# Designing a nanobody against a DUF2845 domain-containing protein

The target is a DUF2845 domain-containing protein from Gammaproteobacteria.

Target sequence: MRHLVCTALLLASTLANAQSLECYSSERFGTELLKVGDSERAVIEKEPDREVQLETIFGGAAGYRYDFYKRNRTIQVYVRHGVIIRICRVPD

Starting nanobody, numbered sequentially along the chain: QVQLVESGGGLVQAGGSLRLSCTASGYTLSSYFKAWYRQAPGKERELVAAISPDGKTKYADSVKGRFTISRDNTKNTVSLQMDSLKPEDTAVYYCNAPEDEIVEYPGREFWGQGTQVTVSS

Computed backbone of the complex, before any changes:
């Protein structure tokens, strides 16, 4: 099961922290803030730990997700058409 | 709360046909994408067919020409017509309704509980 938190079949290994998955309009990186609507360049300048190419259900390219590994969470920054469209915190 | 309910699964001989149906209860999902996934024992879940709100479709190569996805927004239903069934089509089939076309995007998404399809040789 690789589906998002909205699938009943994801009863999995994150039971204790499932309720802490949250998405925001902004996230702080050091002294700077990344916001929905900011450029992809601003994300890359923060040196993400992982880059994942996103696909549509129809098989086409759909931008990128950039992952930032923090102490006990991962910040996921979704980019499409060169701008941030969503920022989420995922418990590790 | 929205529930997706699959029906139409069962046992069929190779070469036969089945029609799966998935109906959303409680709320219309006409602006949502619809998809059928399947998972056979010991295998990863795979996309079988998808359809956009405006009718664009995609099929897995293994089912092209044999399966047809369709939607009826008046009945809040998505269907999968499965013809020329093969033993390799044996799996649990899941209905899926994501709000966004991006795979694994954190957004509203609904899943059915699954319906078994078994194709005997």
């Amino acid at each position: 099961m690789r589906h998002l938190v909205c699938t009943a079949l994801l009863l999995a290994s994150t039971l204790a922290n499932a309720q802490s998955l949250e998405c925001y309009s902004s996230e702080r990186f050091g002294t700077e803030l990344l916001k929905v609507g900011d450029s992809e360049r601003a994300v890359i300048e923060k040196e993400p730990d992982r880059e994942v190419q996103l696909e549509t259900i129809f098989g086409g390219a759909a931008g990128y997700r950039y992952d930032f590994y923090k102490r006990n969470r991962t910040i996921q920054v979704y980019v499409r058409h060169g701008v941030i469209i969503r920022i989420c915190r995922v418990p590790d | 709360q929205v529930q997706l309910v699959e029906s139409g699964g069962g046992l069929v001989q190779a070469g036969g046909s089945l029609r799966l149906s998935c109906t959303a209860s409680g709320y219309t999902l006409s602006s949502y994408f619809k998809a059928w996934y399947r998972q056979a024992p010991g295998k990863e879940r795979e996309l079988v067919a998808a359809i956009s709100p405006d009718g664009k479709t995609k099929y897995a190569d293994s089912v092209k020409g044999r399966f047809t996805i369709s939607r009826d927004n008046t009945k809040n239903t998505v269907s999968l017509q499965m013809d020329s069934l093969k033993p390799e089509d044996t799996a649990v089939y899941y209905c899926n309704a994501p709000e966004d076309e991006i795979v694994e995007y954190p957004g509203r998404e609904f899943w059915g509980q699954g319906t078994q399809v078994t194709v005997s040789s």

All structures and binding outcomes here are computed predictions, not measurements.

## Trial 1: K56R

What does exchanging one positive side chain for another do in CDR2?

Result: Predicted binding is about the same, so the starting sequence remains the working design. Arg56 rests against target Phe58, as lysine does. Binder Phe33 picks up target Ile57 and binder Glu101 picks up target Phe58, while binder Leu47 loses Ile57.

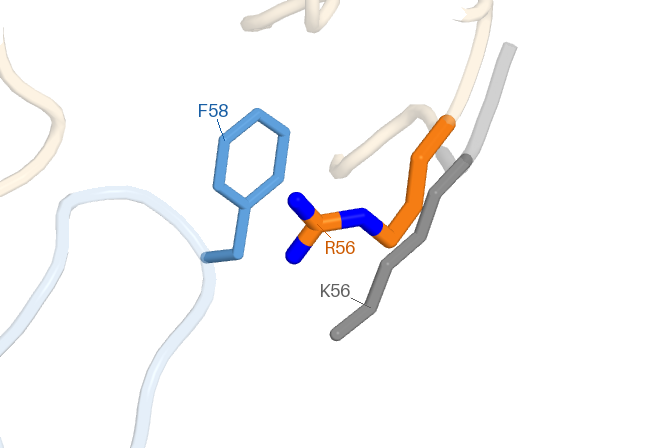
K56R beside target Phe58, with the old side chain gray, the new one orange and target residues blue. The close-ups each come from a single predicted structure, whose polar contacts are dashed; the text goes by what most predictions agree on, which may be fewer bonds.

## Trial 2: E101H + V103A + E109N

How does CDR3 respond to three substitutions at once?

Result: They are predicted to weaken binding greatly, leaving no reliable pose. In the working design, Glu101 forms a salt bridge with target Arg80, Val103 lies against target Thr56 and Ile57, and Glu109 only grazes the target. Losing charge and nonpolar bulk may both matter.

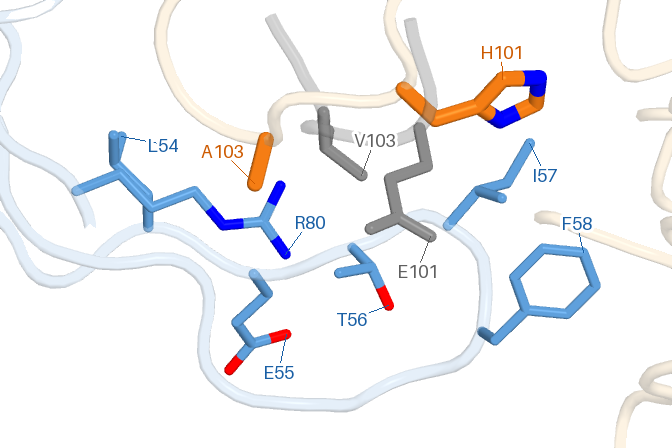
E101H + V103A, overlaid on the earlier pose, with target Leu54 to Phe58 and Arg80.

## Trial 3: F33Y

What happens when a CDR1 ring gains a hydroxyl?

Result: F33Y is predicted to strengthen binding and joins the working design. Phe33 contacts target Phe58; in a shifted pose, Tyr33 contacts both Ile57 and Phe58. Fuller coverage of this hydrophobic target loop may explain the gain.

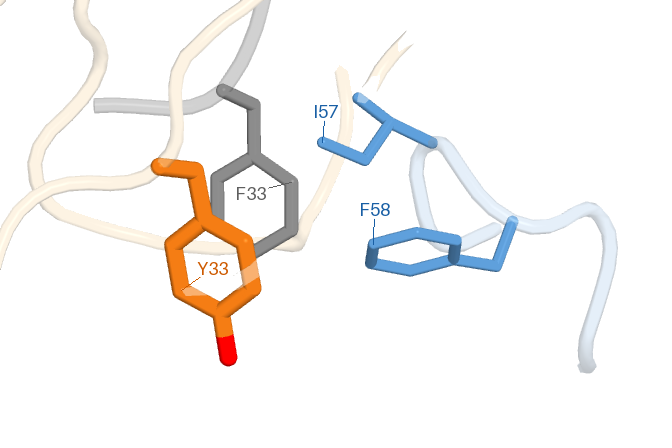
F33Y with target Ile57 and Phe58.

## Trial 4: S52H

What if a CDR2 serine becomes histidine?

Result: Predicted binding weakens sharply, and the binder cannot be placed with confidence. Ser52 sits against target Phe58, where there may be too little room for a ring.

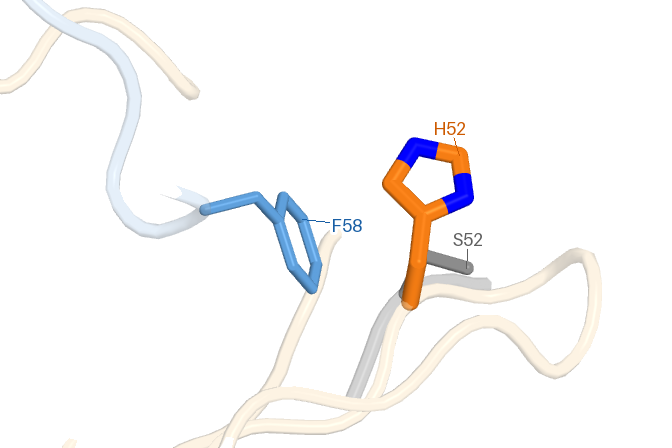
S52H, overlaid on the earlier pose, with target Phe58.

## Trial 5: E101G

What follows from removing this CDR3 side chain?

Result: A large weakening of binding is predicted, with no dependable pose. Glu101 touches target Thr56, pairs with Arg80 and makes a backbone hydrogen bond to Ile57. Glycine cannot form the salt bridge, and its flexibility may loosen the loop.

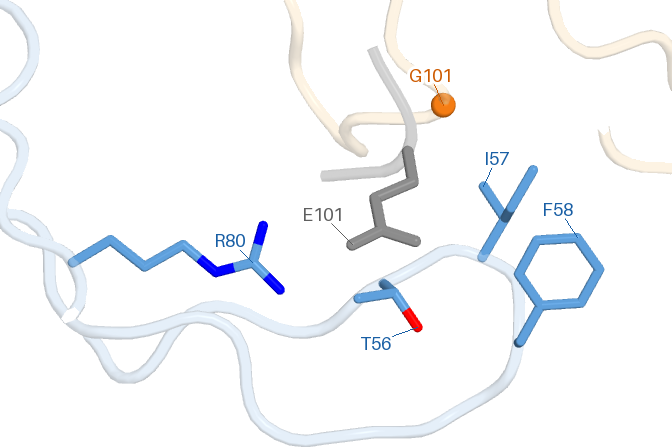
E101G, overlaid on the earlier pose, with target Thr56, Ile57, Phe58 and Arg80.

## Trial 6: I51L + Y105V + G107F

How do one CDR2 and two CDR3 substitutions fare together?

Result: The combination is predicted to weaken binding severely and yields no trustworthy pose. Ile51 and Gly107 hardly reach the target, whereas Tyr105 lies against target Tyr78, Ile85 and Arg86. Losing that ring is a plausible cause, though it is not isolated.

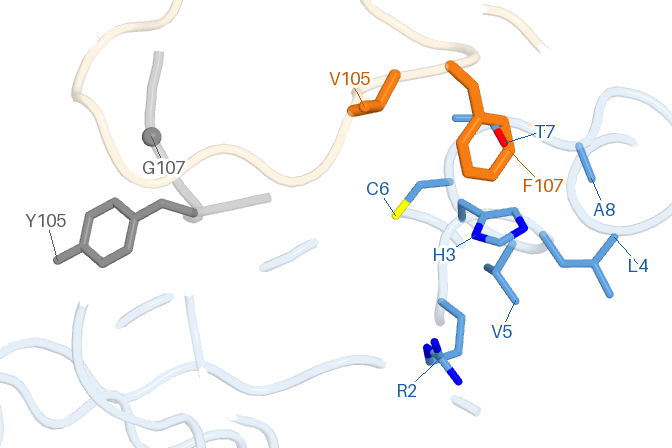
Y105V + G107F, overlaid on the earlier pose, with target Arg2 to Ala8.

## Trial 7: T57W + G107R

What do larger side chains in CDR2 and CDR3 bring?

Result: Binding is predicted to be much weaker. Before and after, binder position 57 only brushes target Phe58, and position 107 only brushes target Arg86. The pose shifts and binder Val103 gains contact with target Glu55, but the contacts do not explain the loss.

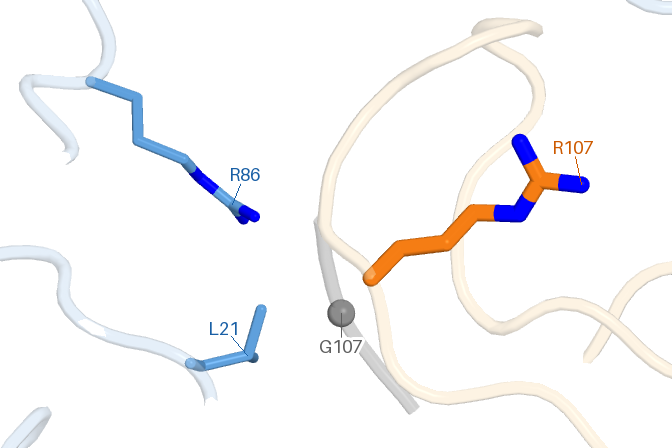
G107R with target Leu21 and Arg86, the old binder overlaid on the new pose.

## Trial 8: V103D

What if a CDR3 valine becomes an acid?

Result: V103D is predicted to weaken binding greatly, and no convincing pose remains. Val103 hydrogen-bonds backbone to backbone with target Glu55 and covers Thr56 and Ile57. Aspartate probably suits neither the nonpolar contact nor the nearby negative charge.

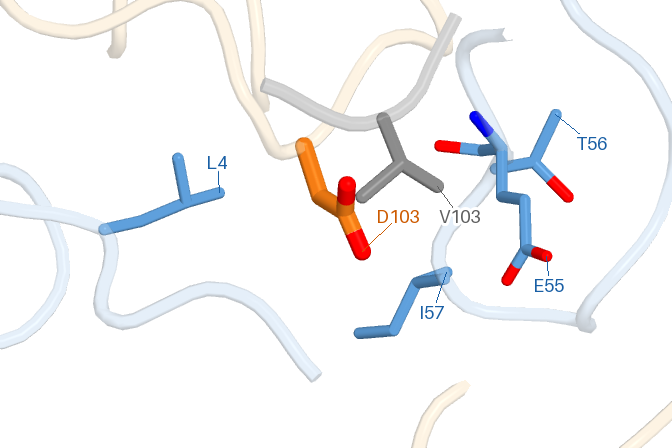
V103D with target Leu4, Glu55, Thr56 and Ile57.

## Trial 9: A50L + K56R + Y105P

How does a CDR3 proline fare alongside two CDR2 substitutions?

Result: Predicted binding falls steeply, leaving the pose uncertain. Ala50 fits against target Ile57 and Phe58, which leucine might crowd. Proline removes the Tyr105 ring and restricts the backbone. K56R is neutral in trial 1, so suspicion falls on the other two.

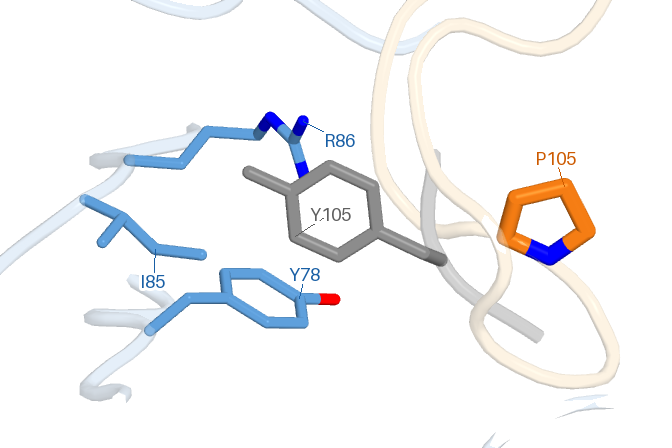
Y105P with target Tyr78, Ile85 and Arg86.

## Trial 10: E101N

What does a neutral amide do at this CDR3 position?

Result: It is predicted to weaken binding drastically, again without a reliable pose. Asparagine is polar, but shorter than glutamate and unable to form a salt bridge with target Arg80. Polarity alone seems insufficient.

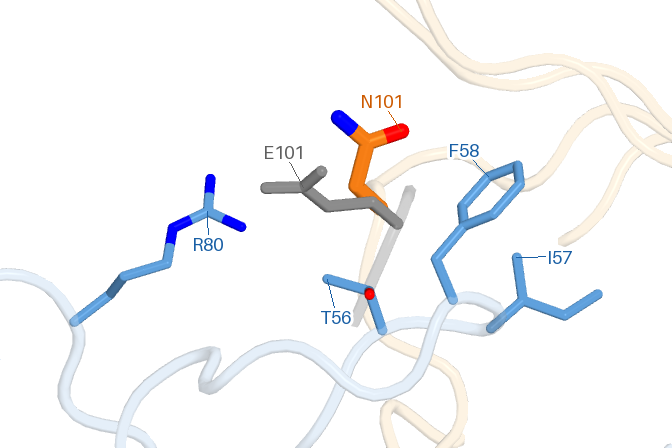
E101N with target Thr56, Ile57, Phe58 and Arg80.

## Trial 11: K58H + Y105F

What comes of histidine in CDR2 and phenylalanine in CDR3?

Result: The pair is predicted to strengthen binding, and both enter the working design. Binder His58 keeps lysine's contact with target Phe58 and adds a hydrogen bond to its backbone. Phe105 retains target Tyr78, Ile85 and Arg86, so the hydroxyl appears dispensable. Binder Glu101 also gains contact with target Phe58. Neither substitution can be credited alone.

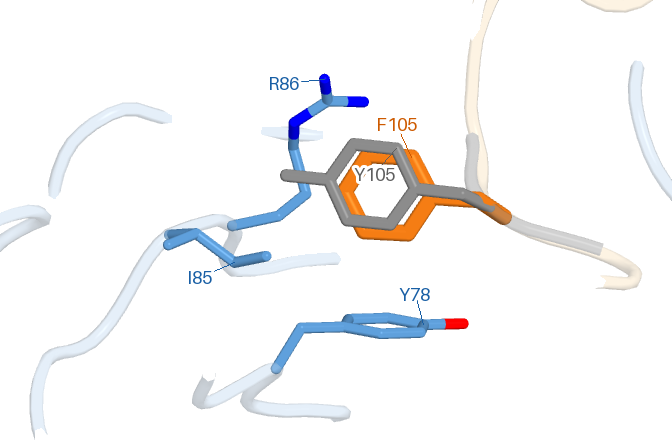
Y105F with target Tyr78, Ile85 and Arg86.

## Trial 12: H58R + P98F + E101D

What happens with arginine in CDR2, plus an aromatic ring and a shorter acid in CDR3?

Result: Much weaker binding is predicted. The pose shifts, and binder Arg58 hydrogen-bonds to the backbone of target Ile57 instead of Phe58. Phe98 reaches Ile57, where proline has no steady contact, and Asp101 keeps glutamate's partners.

Binder Asp100 gains target Arg86, and Phe105 gains Leu21 and Cys23. However, binder Tyr33, Ile102 and Phe105 lose target Ile57, Ala62 and Ile85, respectively. New contacts need not mean a better fit.

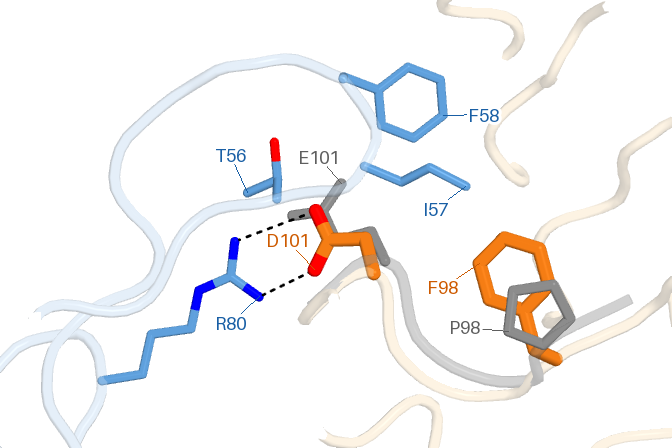
E101D + P98F with target Thr56, Ile57, Phe58 and Arg80.

## Trial 13: E101D

What does the shorter acid do by itself?

Result: E101D is predicted to weaken binding. Asp101 keeps the backbone bond to target Ile57 and the salt bridge to Arg80, but the pose shifts, bringing binder Asp100 and Ile102 to Arg80 too. Since only acids at 101 retain a reliable pose, charge seems central, with glutamate's length probably giving better spacing.

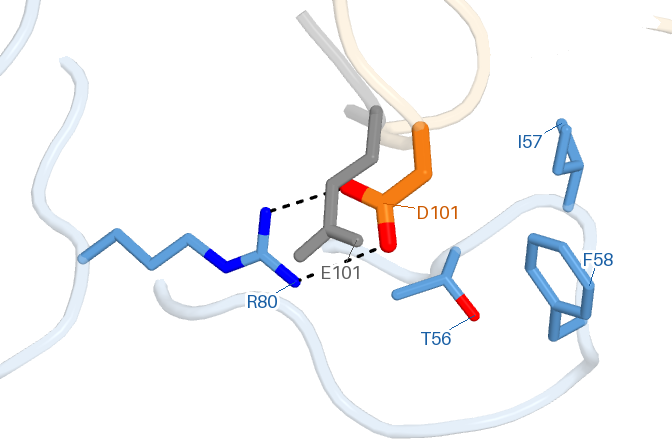
E101D with target Thr56, Ile57, Phe58 and Arg80.

## Trial 14: K56R + D100S + V103I

How does arginine in CDR2 combine with serine and isoleucine in CDR3?

Result: These substitutions are predicted to strengthen binding, and the working design takes all three. Ile103 keeps valine's contacts and backbone bond while also pressing against target Glu55, and binder Ile102 gains target Arg80. Arg56 stays on target Phe58; position 100 has no steady contact either way. Isoleucine's extra carbon may help, but is not tested alone.

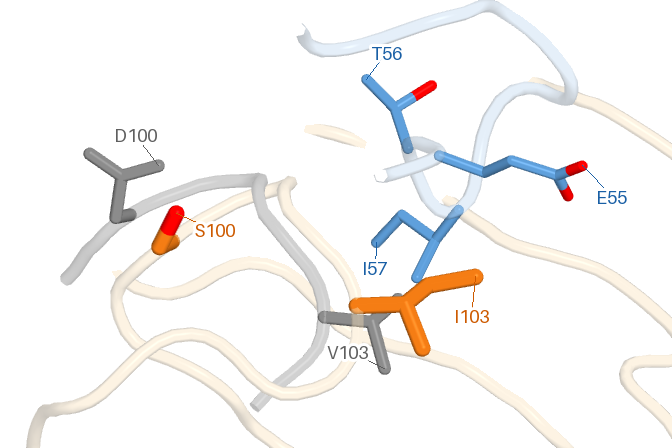
V103I + D100S with target Glu55, Thr56 and Ile57.

## Trial 15: F105M

What if a flexible chain replaces this CDR3 ring?

Result: Predicted binding weakens. Met105 touches the same target residues, Tyr78, Ile85 and Arg86, so the contacts alone do not explain why. A flat, rigid ring may fit better there.

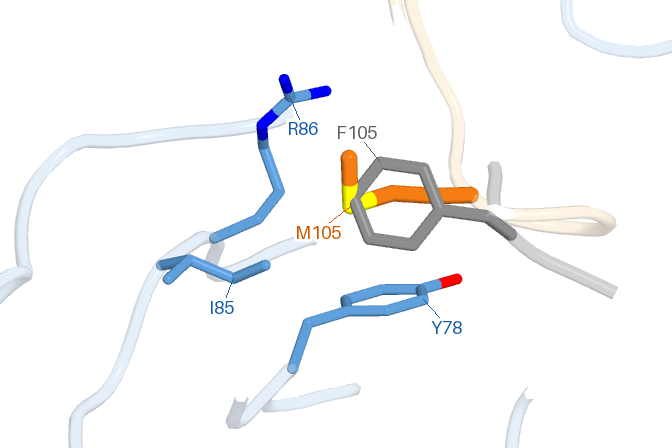
F105M with target Tyr78, Ile85 and Arg86.

## Trial 16: H58T + I103Y

What follows from a smaller residue in CDR2 and a larger one in CDR3?

Result: Together they are predicted to weaken binding substantially. Binder Thr58 still touches target Phe58 but lacks histidine's hydrogen bond, while Tyr103 keeps isoleucine's partners. The pose shifts: binder Glu104 gains target Leu54, but Ile102, Phe105 and Pro106 lose target Arg80, Ile85 and Leu21, respectively. The missing bond, the added bulk or both could be responsible.

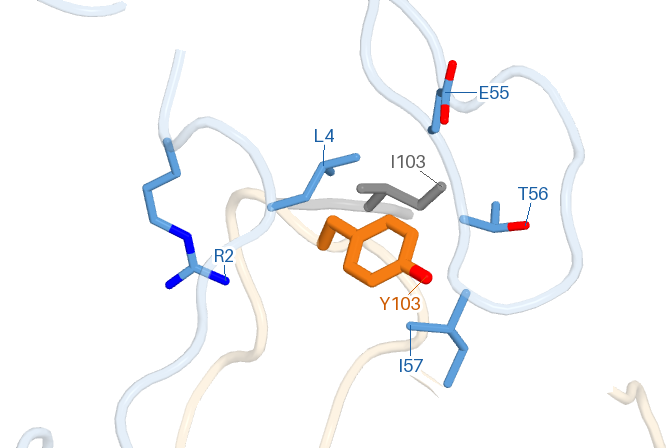
I103Y with target Arg2, Leu4, Glu55, Thr56 and Ile57.

## What this target wants

The best design, from trial 14, carries F33Y + K56R + K58H + D100S + V103I + Y105F and is predicted to bind much more strongly than the start.

Final sequence: QVQLVESGGGLVQAGGSLRLSCTASGYTLSSYYKAWYRQAPGKERELVAAISPDGRTHYADSVKGRFTISRDNTKNTVSLQMDSLKPEDTAVYYCNAPESEIIEFPGREFWGQGTQVTVSS

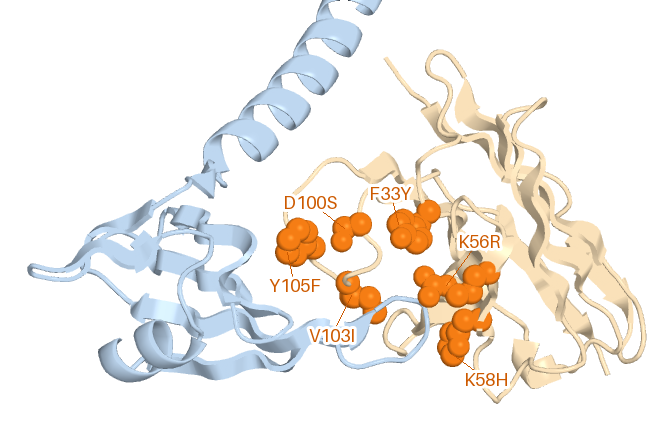
The final complex, with the target pale blue, the binder pale orange and side chains that differ from the start as orange spheres.

The predictions favor enclosing the target's Ile57–Phe58 loop with binder Tyr33, Leu47, Arg56 and His58, and with small residues at 50 and 52.

In CDR3, they favor glutamate at 101 facing target Arg80 and a branched nonpolar residue at 103, both bonded to the target backbone. An aromatic ring suits 105, against target Tyr78, Ile85 and Arg86. Binder Ile102 and Pro106, never varied, contribute further packing, and Pro106 a backbone hydrogen bond to target Arg86.

The predictions argue against neutralizing or shortening Glu101, putting an acid at 103, enlarging Ser52 to histidine or removing the ring at 105. Extra bulk at binder positions 50, 57, 98 and 107 also looks unfavorable, though that evidence comes only from combined substitutions.